A tyrosine on a target loop marked this binding site, with several of the binder's side chains gathered around it. The target was a micrococcal nuclease-like nuclease from Mycobacteroides abscessus, and the binder was a 71-residue minibinder.

Target sequence: MRARAGLAAVLTATATALLTLGYQPSHADPVVTNATILRVVDGDTVTVASDLRGRLKVRIIGLDTPETVRDEWSVGCHGPEASTYAKEVLSGQRVELLTDPTQDSTDRYGRTLAEVILSNGTNYAVQAVKLGHGKAYVYGHNPSKWADEIRAAEDQAKSSHAGLWGAPCWGQVESKPLRPRKGK

Starting design: QDDGKVRFSPATLRRWRRALERGEDVEDAIDALLSIADKRGPEALSSEARAFFRELHRAFPDVVPDFDALQ

The two are predicted to dock like this:
């Protein structure tokens, strides 16, 4: 009994010392997930299976990516790269969709307005903008609760010439007509 | 370039219209039109693309907005 009590005291002191040394466990607090990404439409638009609401088209709040629709117009510069990045990060992933009560629940096109939080706790719009895969965007002159963080990510991307802020786009992402002028 | 409108080829619009008439999947057409309207404004669509947008609204009023309400 005495030897066991002594060993318990030593183990208790060791455990207390680990706790009092400011040990932080490997931080992977589970992010609550509520949806699965079914399809990446483009760099700022996804189709999801919401656990509560079923199939939704989601327009990601605060993120605007270059156009990827092509027919008689070019895609926007960096548009394909932004879409590929979104596919690599989001396709098939469990995410948390977050709404902002001060934003409309749907846009004027009927898409669900939400932010996408990755399972590691990262805000996807912030991450994408920081890497230059989109621009900060404010819908309807009504900034979301994430707007300042997204703007800061954009400022970093600009200063480091990340993604669309570097060559060849240099921040110019507009599509152009593909057909020459008449008479050619 | 002449009016700056985003156009889809007549072949693309015919294919999408036929898919709609047959009750086939038109999600790609809806997504393309909504993407242009979102990124460049609904007025960026050509008259032919606007006409098809209106056809899609008539078929799917809960999914595709009324184009004329976007102006």
């Amino acid at each position: 009994m005495r030897a066991r009590a002594g060993l318990a005291a030593v183990l208790t002191a060791t455990a207390t010392a680990l706790l009092t040394l400011g040990y932080q466990p490997s931080h992977a607090d589970p992010v609550v997930t509520n949806a699965t990404i079914l399809r990446v439409v483009d760099g700022d638009t996804v189709t999801v299976a919401s656990d509560l609401r079923g199939r939704l088209k989601v327009r990601i709040i605060g993120l605007d990516t270059p156009e990827t629709v092509r027919d008689e117009w070019s895609v926007g510069c960096h548009g394909p790269e932004a879409s590929t990045y979104a596919k690599e990060v989001l396709s098939g992933q469990r995410v948390e969709l977050l709404t902002d009560p001060t934003q409309d629940s749907t846009d004027r096109y009927g898409r669900t307005l939400a932010e996408v939080i990755l399972s590691n706790g990262t805000n996807y719009a912030v991450q994408a903008v920081k890497l230059g895969h989109g621009k900060a965007y404010v819908y309807g002159h009504n900034p979301s609760k994430w707007a300042d963080e997204i703007r800061a990510a954009e400022d970093q991307a600009k200063s480091s010439h990340a993604g669309l802020w570097g060559a060849p786009c240099w921040g110019q992402v507009e599509s152009k007509p593909l057909r020459p002028r008449k008479g050619k | 370039q002449d009016d700056g409108k985003v156009r889809f080829s007549p072949a693309t619009l015919r294919r999408w219209r036929r898919a709609l008439e047959r009750g086939e999947d038109v999600e790609d057409a809806i997504d393309a039109l909504l993407s242009i309207a979102d990124k460049r404004g609904p007025e960026a669509l050509s008259s032919e693309a606007r006409a098809f947008f209106r056809e899609l609204h008539r078929a799917f009023p809960d999914v595709v907005p009324d184009f004329d309400a976007l102006q």

That tyrosine was Tyr109. The binder's second helix ran past it, presenting acidic side chains to the target's basic strands and a lysine to its acidic loops. All structures and outcomes here were computed, not measured.

## Pro42 to Tyr

The first candidate swapped Pro42 to Tyr in a binder loop, where the proline rested against target Arg108. Predicted binding was reduced. No reliable pose emerged, perhaps because the loop needed proline's stiffness or lacked room for an aromatic ring.

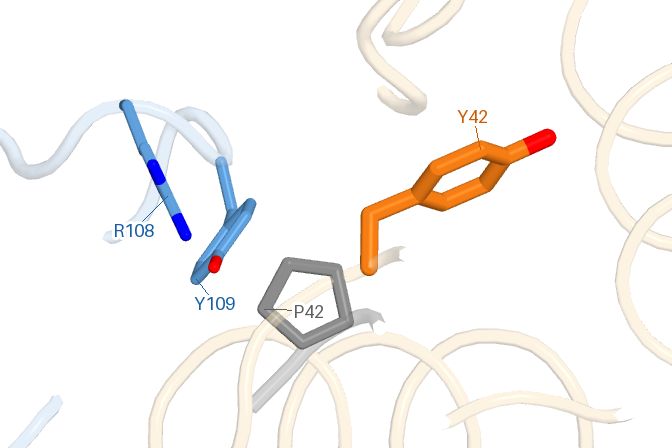
Pro42 to Tyr, with the old side chain in gray, the new one in orange, and target Arg108 and Tyr109 in blue. Dashes in these pictures mark polar contacts in a single prediction; the text counts only contacts that most of the models share.

## Asp28 to Val

Binder Asp28, on the second helix, formed a salt bridge with target Arg39. Swapping it to Val was computed to be unfavorable. The binder's placement became uncertain, plausibly because valine offered the arginine no opposite charge.

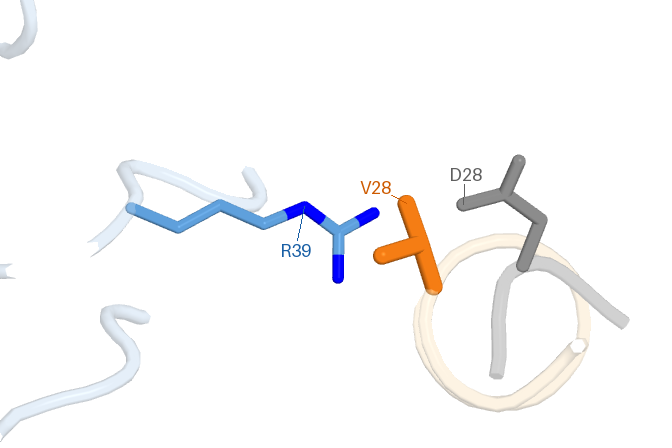
Asp28 to Val beside target Arg39, overlaid on the earlier pose.

## Ile36 to Asn

Further along that helix, Ile36 lay against target Glu67 and Val69. With Ile36 to Asn, predicted binding was much weaker, and no dependable complex was found. A polar amide was probably a poor partner for the valine's hydrophobic surface.

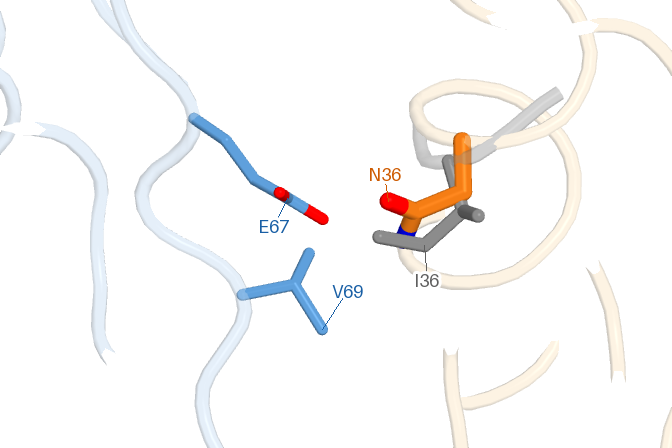
Ile36 to Asn near target Glu67 and Val69, overlaid on the earlier pose.

## Val6 to Leu and Arg40 to Met

This candidate combined Val6 to Leu, in the binder's opening loop, with Arg40 to Met, in the second helix. Both original residues touched target Trp73. The pair underperformed badly in silico and left the pose unresolved. Losing arginine's charge near an acidic loop may have mattered, but neither swap was tested alone.

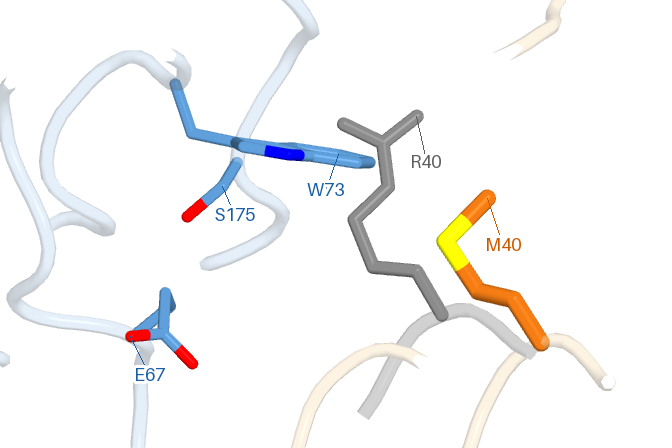
Arg40 to Met with target Glu67, Trp73 and Ser175.

## Val6 to Leu and Ala37 to Thr

Val6 to Leu was next paired with Ala37 to Thr. Binder Val6 touched target Trp73, while Ala37 sat against target Tyr109 and hydrogen-bonded to it through the backbone. Predicted binding was sharply reduced, with no trustworthy pose. Threonine may have crowded the tyrosine, although the leucine shared with the previous candidate could also have been responsible.

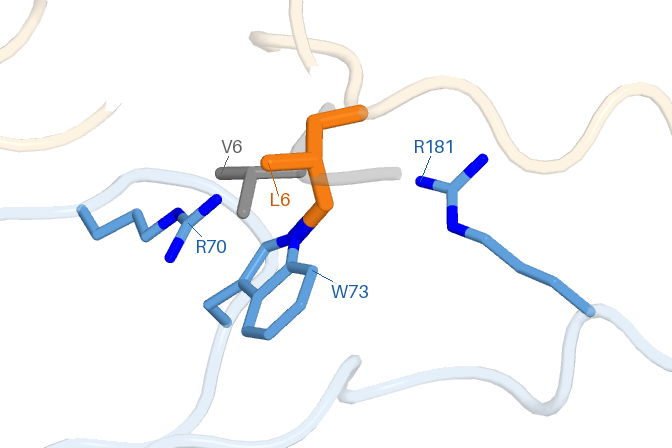
Val6 to Leu with target Arg70, Trp73 and Arg181.

## Phe8 to Asn and Lys39 to Met

Here the swaps were Phe8 to Asn and Lys39 to Met. Binder Phe8 leaned on target Val69 and Asp71. Binder Lys39, though near the positive target Arg59, formed salt bridges with Asp44 and Asp64, hydrogen-bonded to the Thr65 backbone and touched Glu67.

The combination was computed to be highly unfavorable, and the binder could not be placed with confidence. Removing either the aromatic ring or the charge could explain this.

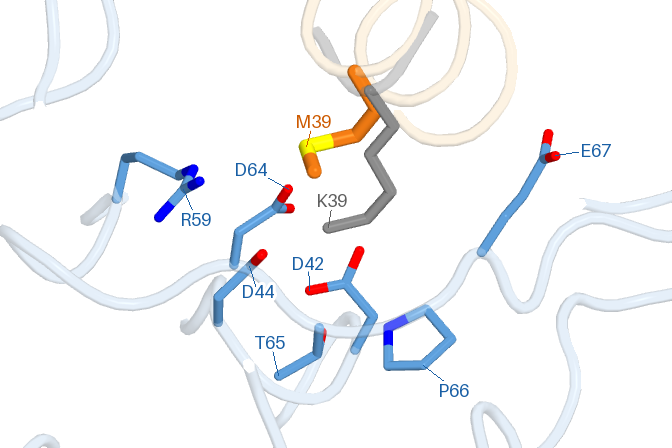
Lys39 to Met overlaid on the earlier pose, with target residues including Asp44, Arg59, Asp64 and Glu67.

## Lys39 to Arg and Arg40 to Ser

Lys39 to Arg altered the binder's partner for target Asp44 and Asp64, while Arg40 to Ser altered a contact with target Trp73. Predicted binding was far weaker, and no clear pose remained. Keeping a positive charge at position 39 was not enough here: lysine's shape may have mattered, or Arg40, or both.

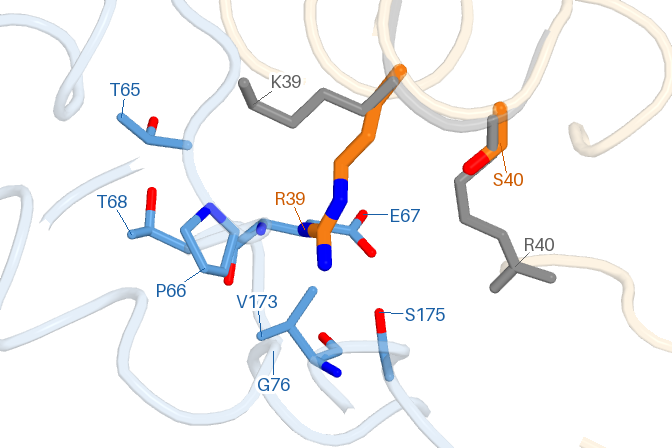
Lys39 to Arg and Arg40 to Ser overlaid on the earlier pose, near target Thr65, Pro66, Glu67 and Thr68.

## Asp3 to Glu

Asp3 to Glu lengthened a side chain in the binder's opening loop that had no consistent target contact. This candidate outperformed the starting design in silico and became the working design.

Glu3 found no lasting partner either. Elsewhere, binder Val6 lost contact with target Trp73, and binder Ile36 with target Glu67. The contacts did not explain the gain.

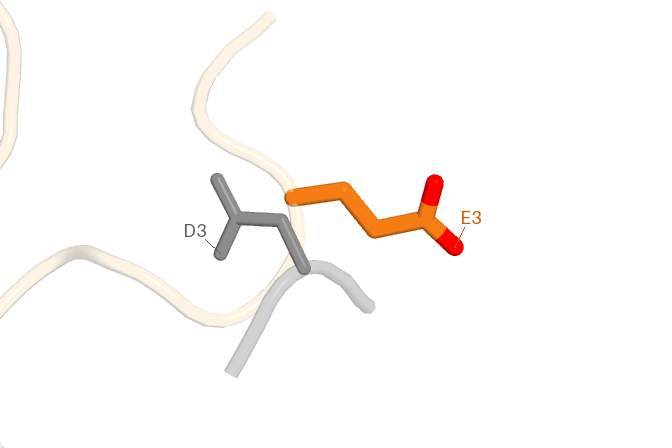
Asp3 to Glu, with no target residue near enough to draw.

## Arg7 to Asn

In the working design, binder Arg7 formed a salt bridge with target Glu67, shared a backbone hydrogen bond with Glu72 and lay against Trp73. Swapping Arg7 to Asn greatly reduced predicted binding. The pose was uncertain, but a short, neutral side chain presumably could not replace arginine's reach and charge.

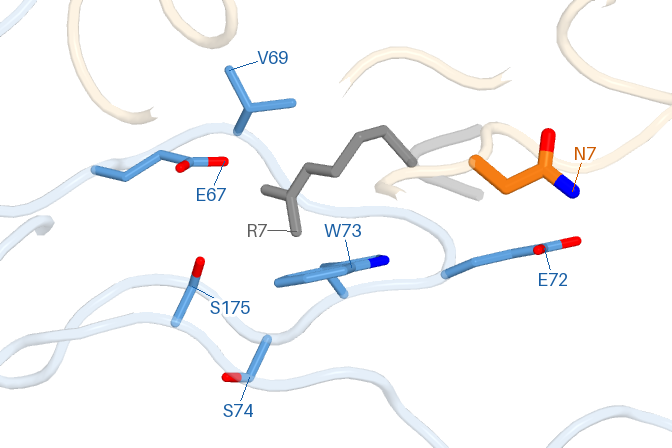
Arg7 to Asn overlaid on the earlier pose, with target residues including Glu67, Glu72 and Trp73.

## Lys5 to Arg and Ala49 to Gln

This candidate joined Lys5 to Arg, in the opening loop, with Ala49 to Gln, in the third helix. Lys5 only grazed target Trp73, and Ala49 had no regular partner on the target. Predicted binding was greatly improved, and both swaps joined Glu3 in the working design.

The pose shifted. Arg5 settled against target Pro80, and Gln49 hydrogen-bonded to target Asp71. Binder Ser9 and Thr12 gave up their hydrogen bonds to that aspartate, while binder Arg40 gained a salt bridge with it. The backbones of binder Val6 and Phe8 also bonded to that of target Arg70. A closer fit along this target loop probably helped, though neither swap could be credited separately.

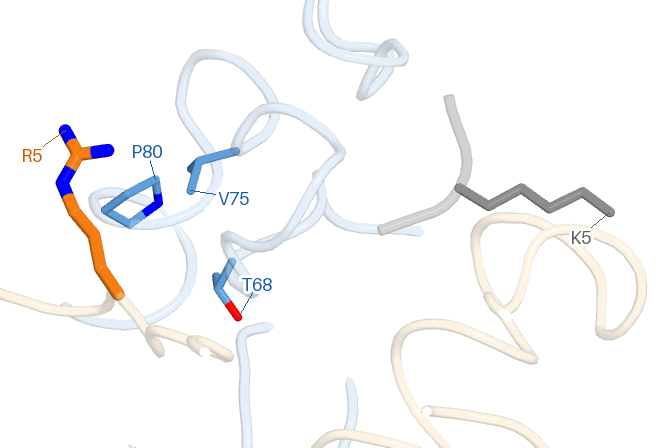
Lys5 to Arg near target Thr68, Val75 and Pro80, with the old binder overlaid on the new pose.

## Phe8 to Leu

Binder Phe8 now touched target Val69 and paired with the Arg70 backbone. Phe8 to Leu left predicted binding essentially unchanged, so the working design kept Phe. Leucine preserved these contacts, suggesting that a hydrophobic side chain sufficed without an aromatic ring.

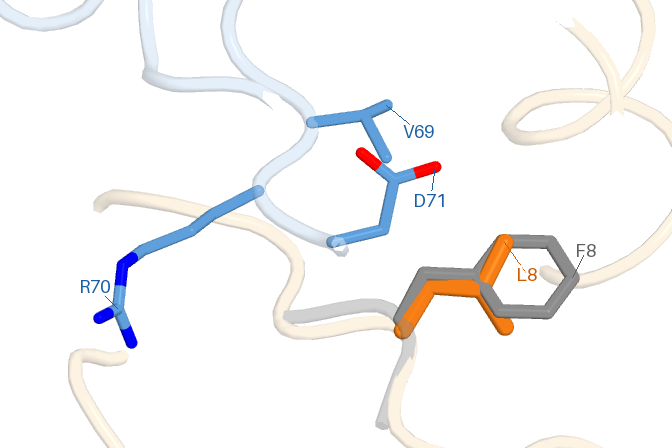
Phe8 to Leu with target Val69, Arg70 and Asp71.

## Asp38 to Leu and Lys39 to Leu

Asp38 to Leu and Lys39 to Leu replaced neighboring charges on the second helix. Asp38 formed salt bridges with target Arg59 and Arg111 and touched Tyr109, while Lys39 paired with target Asp44 and Asp64. The candidate underperformed by a wide margin in silico.

The binder took a different pose, with its Leu38 against the target's own Leu38 and Gly92, and its Leu39 against target Thr36. The charged pair had probably helped to locate the helix on the original site.

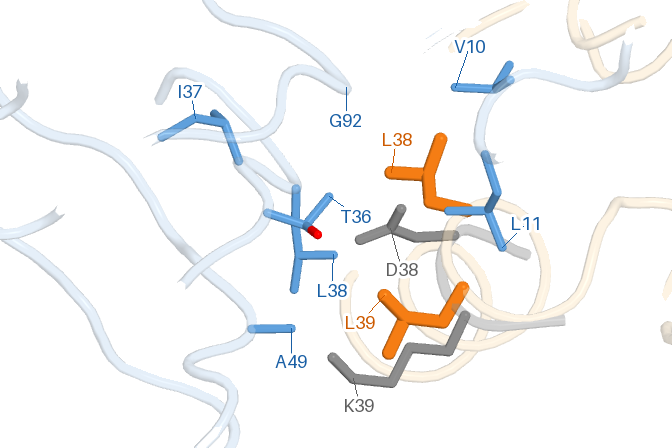
Asp38 to Leu and Lys39 to Leu near target Thr36, Leu38 and Gly92, with the old binder overlaid on the new pose.

## Ser46 to Tyr

Ser46, in a binder loop, just brushed target Glu72. Ser46 to Tyr was computed to be strongly unfavorable and gave no settled pose. So light a contact explained little, although the ring may have been too bulky.

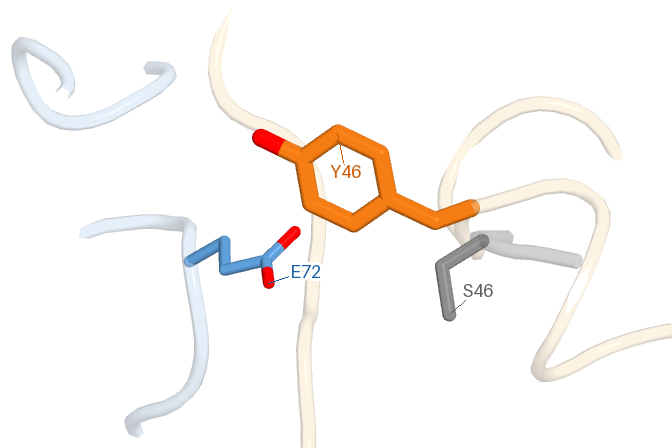
Ser46 to Tyr beside target Glu72, overlaid on the earlier pose.

## Ser35 to Arg

On the second helix, Ser35 hydrogen-bonded to target Glu67. After Ser35 to Arg, predicted binding was much weaker, with no convincing placement. Arginine can pair with glutamate, but its length may not have fitted where serine already reached the target.

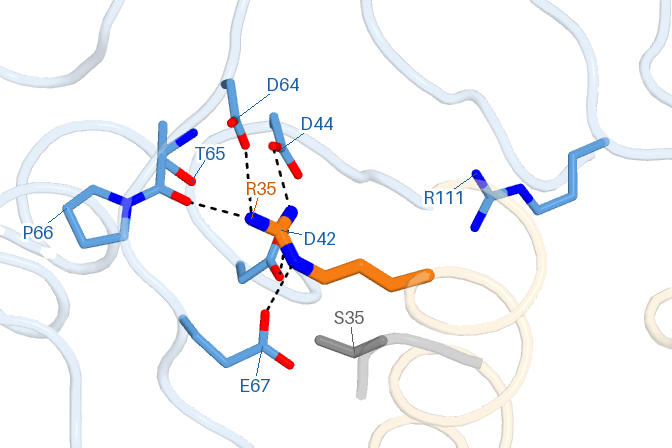
Ser35 to Arg with target residues including Asp44, Asp64, Glu67 and Arg111.

## Asp38 to Glu and Arg40 to Pro

Asp38 to Glu came together with Arg40 to Pro. Binder Asp38 bridged target Arg59 and Arg111. Binder Arg40 now paired with target Glu67 and Asp71, hydrogen-bonded to the Val69 backbone and touched Trp73.

Predicted binding was steeply reduced, and the pose was unreliable. Proline removed a charge and may have distorted the helix, while the effect of the longer acid could not be separated out.

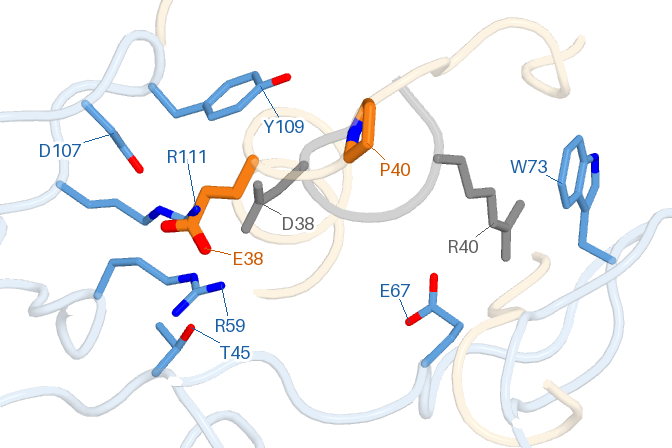
Asp38 to Glu and Arg40 to Pro overlaid on the earlier pose, near target Arg59, Glu67, Trp73 and Arg111.

## Ala37 to Ile and Leu70 to Val

Ala37 to Ile and Leu70 to Val changed binder residues lying against target Tyr109. Ala37 also hydrogen-bonded to it, and Leu70, in the binder's tail, touched and hydrogen-bonded to target Arg108. The pair was computed to be very unfavorable.

Both new residues still met Tyr109, but Ile37 lacked the hydrogen bond, and binder Leu34 and Asp38 lost contact with the tyrosine. At Arg108, Val70 kept only the backbone bond. The larger isoleucine may have pushed the helix away, and the shorter valine may have contributed.

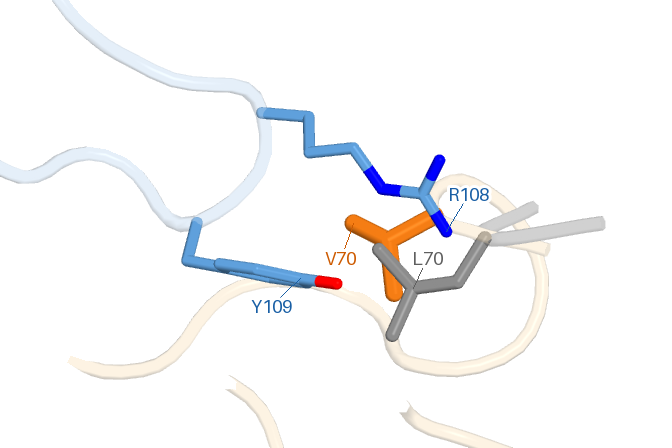
Leu70 to Val with target Arg108 and Tyr109.

## What this target wanted

The best design carried Asp3 to Glu, Lys5 to Arg and Ala49 to Gln, and its predicted binding was far stronger than at the start.

Final design: QDEGRVRFSPATLRRWRRALERGEDVEDAIDALLSIADKRGPEALSSEQRAFFRELHRAFPDVVPDFDALQ

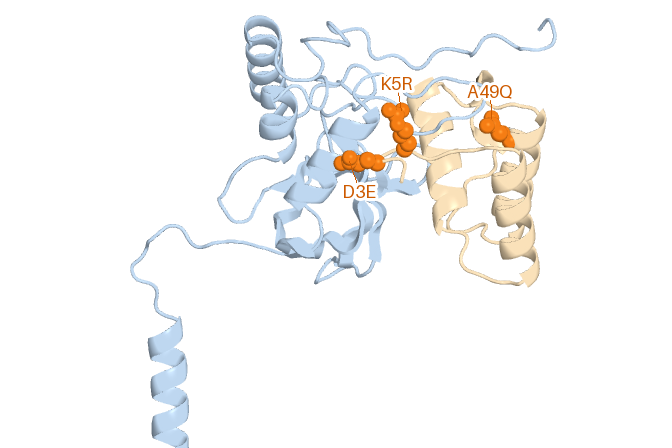
The final complex, with the target in pale blue, the binder in pale orange and the swapped side chains as orange spheres.

The predictions favored a second helix with charges matched to the site. Binder Glu27, Asp28 and Asp31 faced the basic patch around target Arg39, and binder Asp38 met target Arg59 and Arg111. The binder's Lys39 and Arg40 answered the acidic loops. Around target Tyr109, the preferred arrangement was a small Ala37 with nonpolar Leu34, Pro65 and Leu70. Target Val69 suited hydrophobic partners: Val6, Ile36, and Phe or Leu at position 8.

The predictions argued against removing paired charges, putting proline in the second helix, or adding bulk at binder positions 35, 42, 46 and possibly 37. The computed gains came from positions that had made little or no contact, above all Arg5 and Gln49 together, which reached target Pro80 and Asp71 while the helix kept its charge pairs.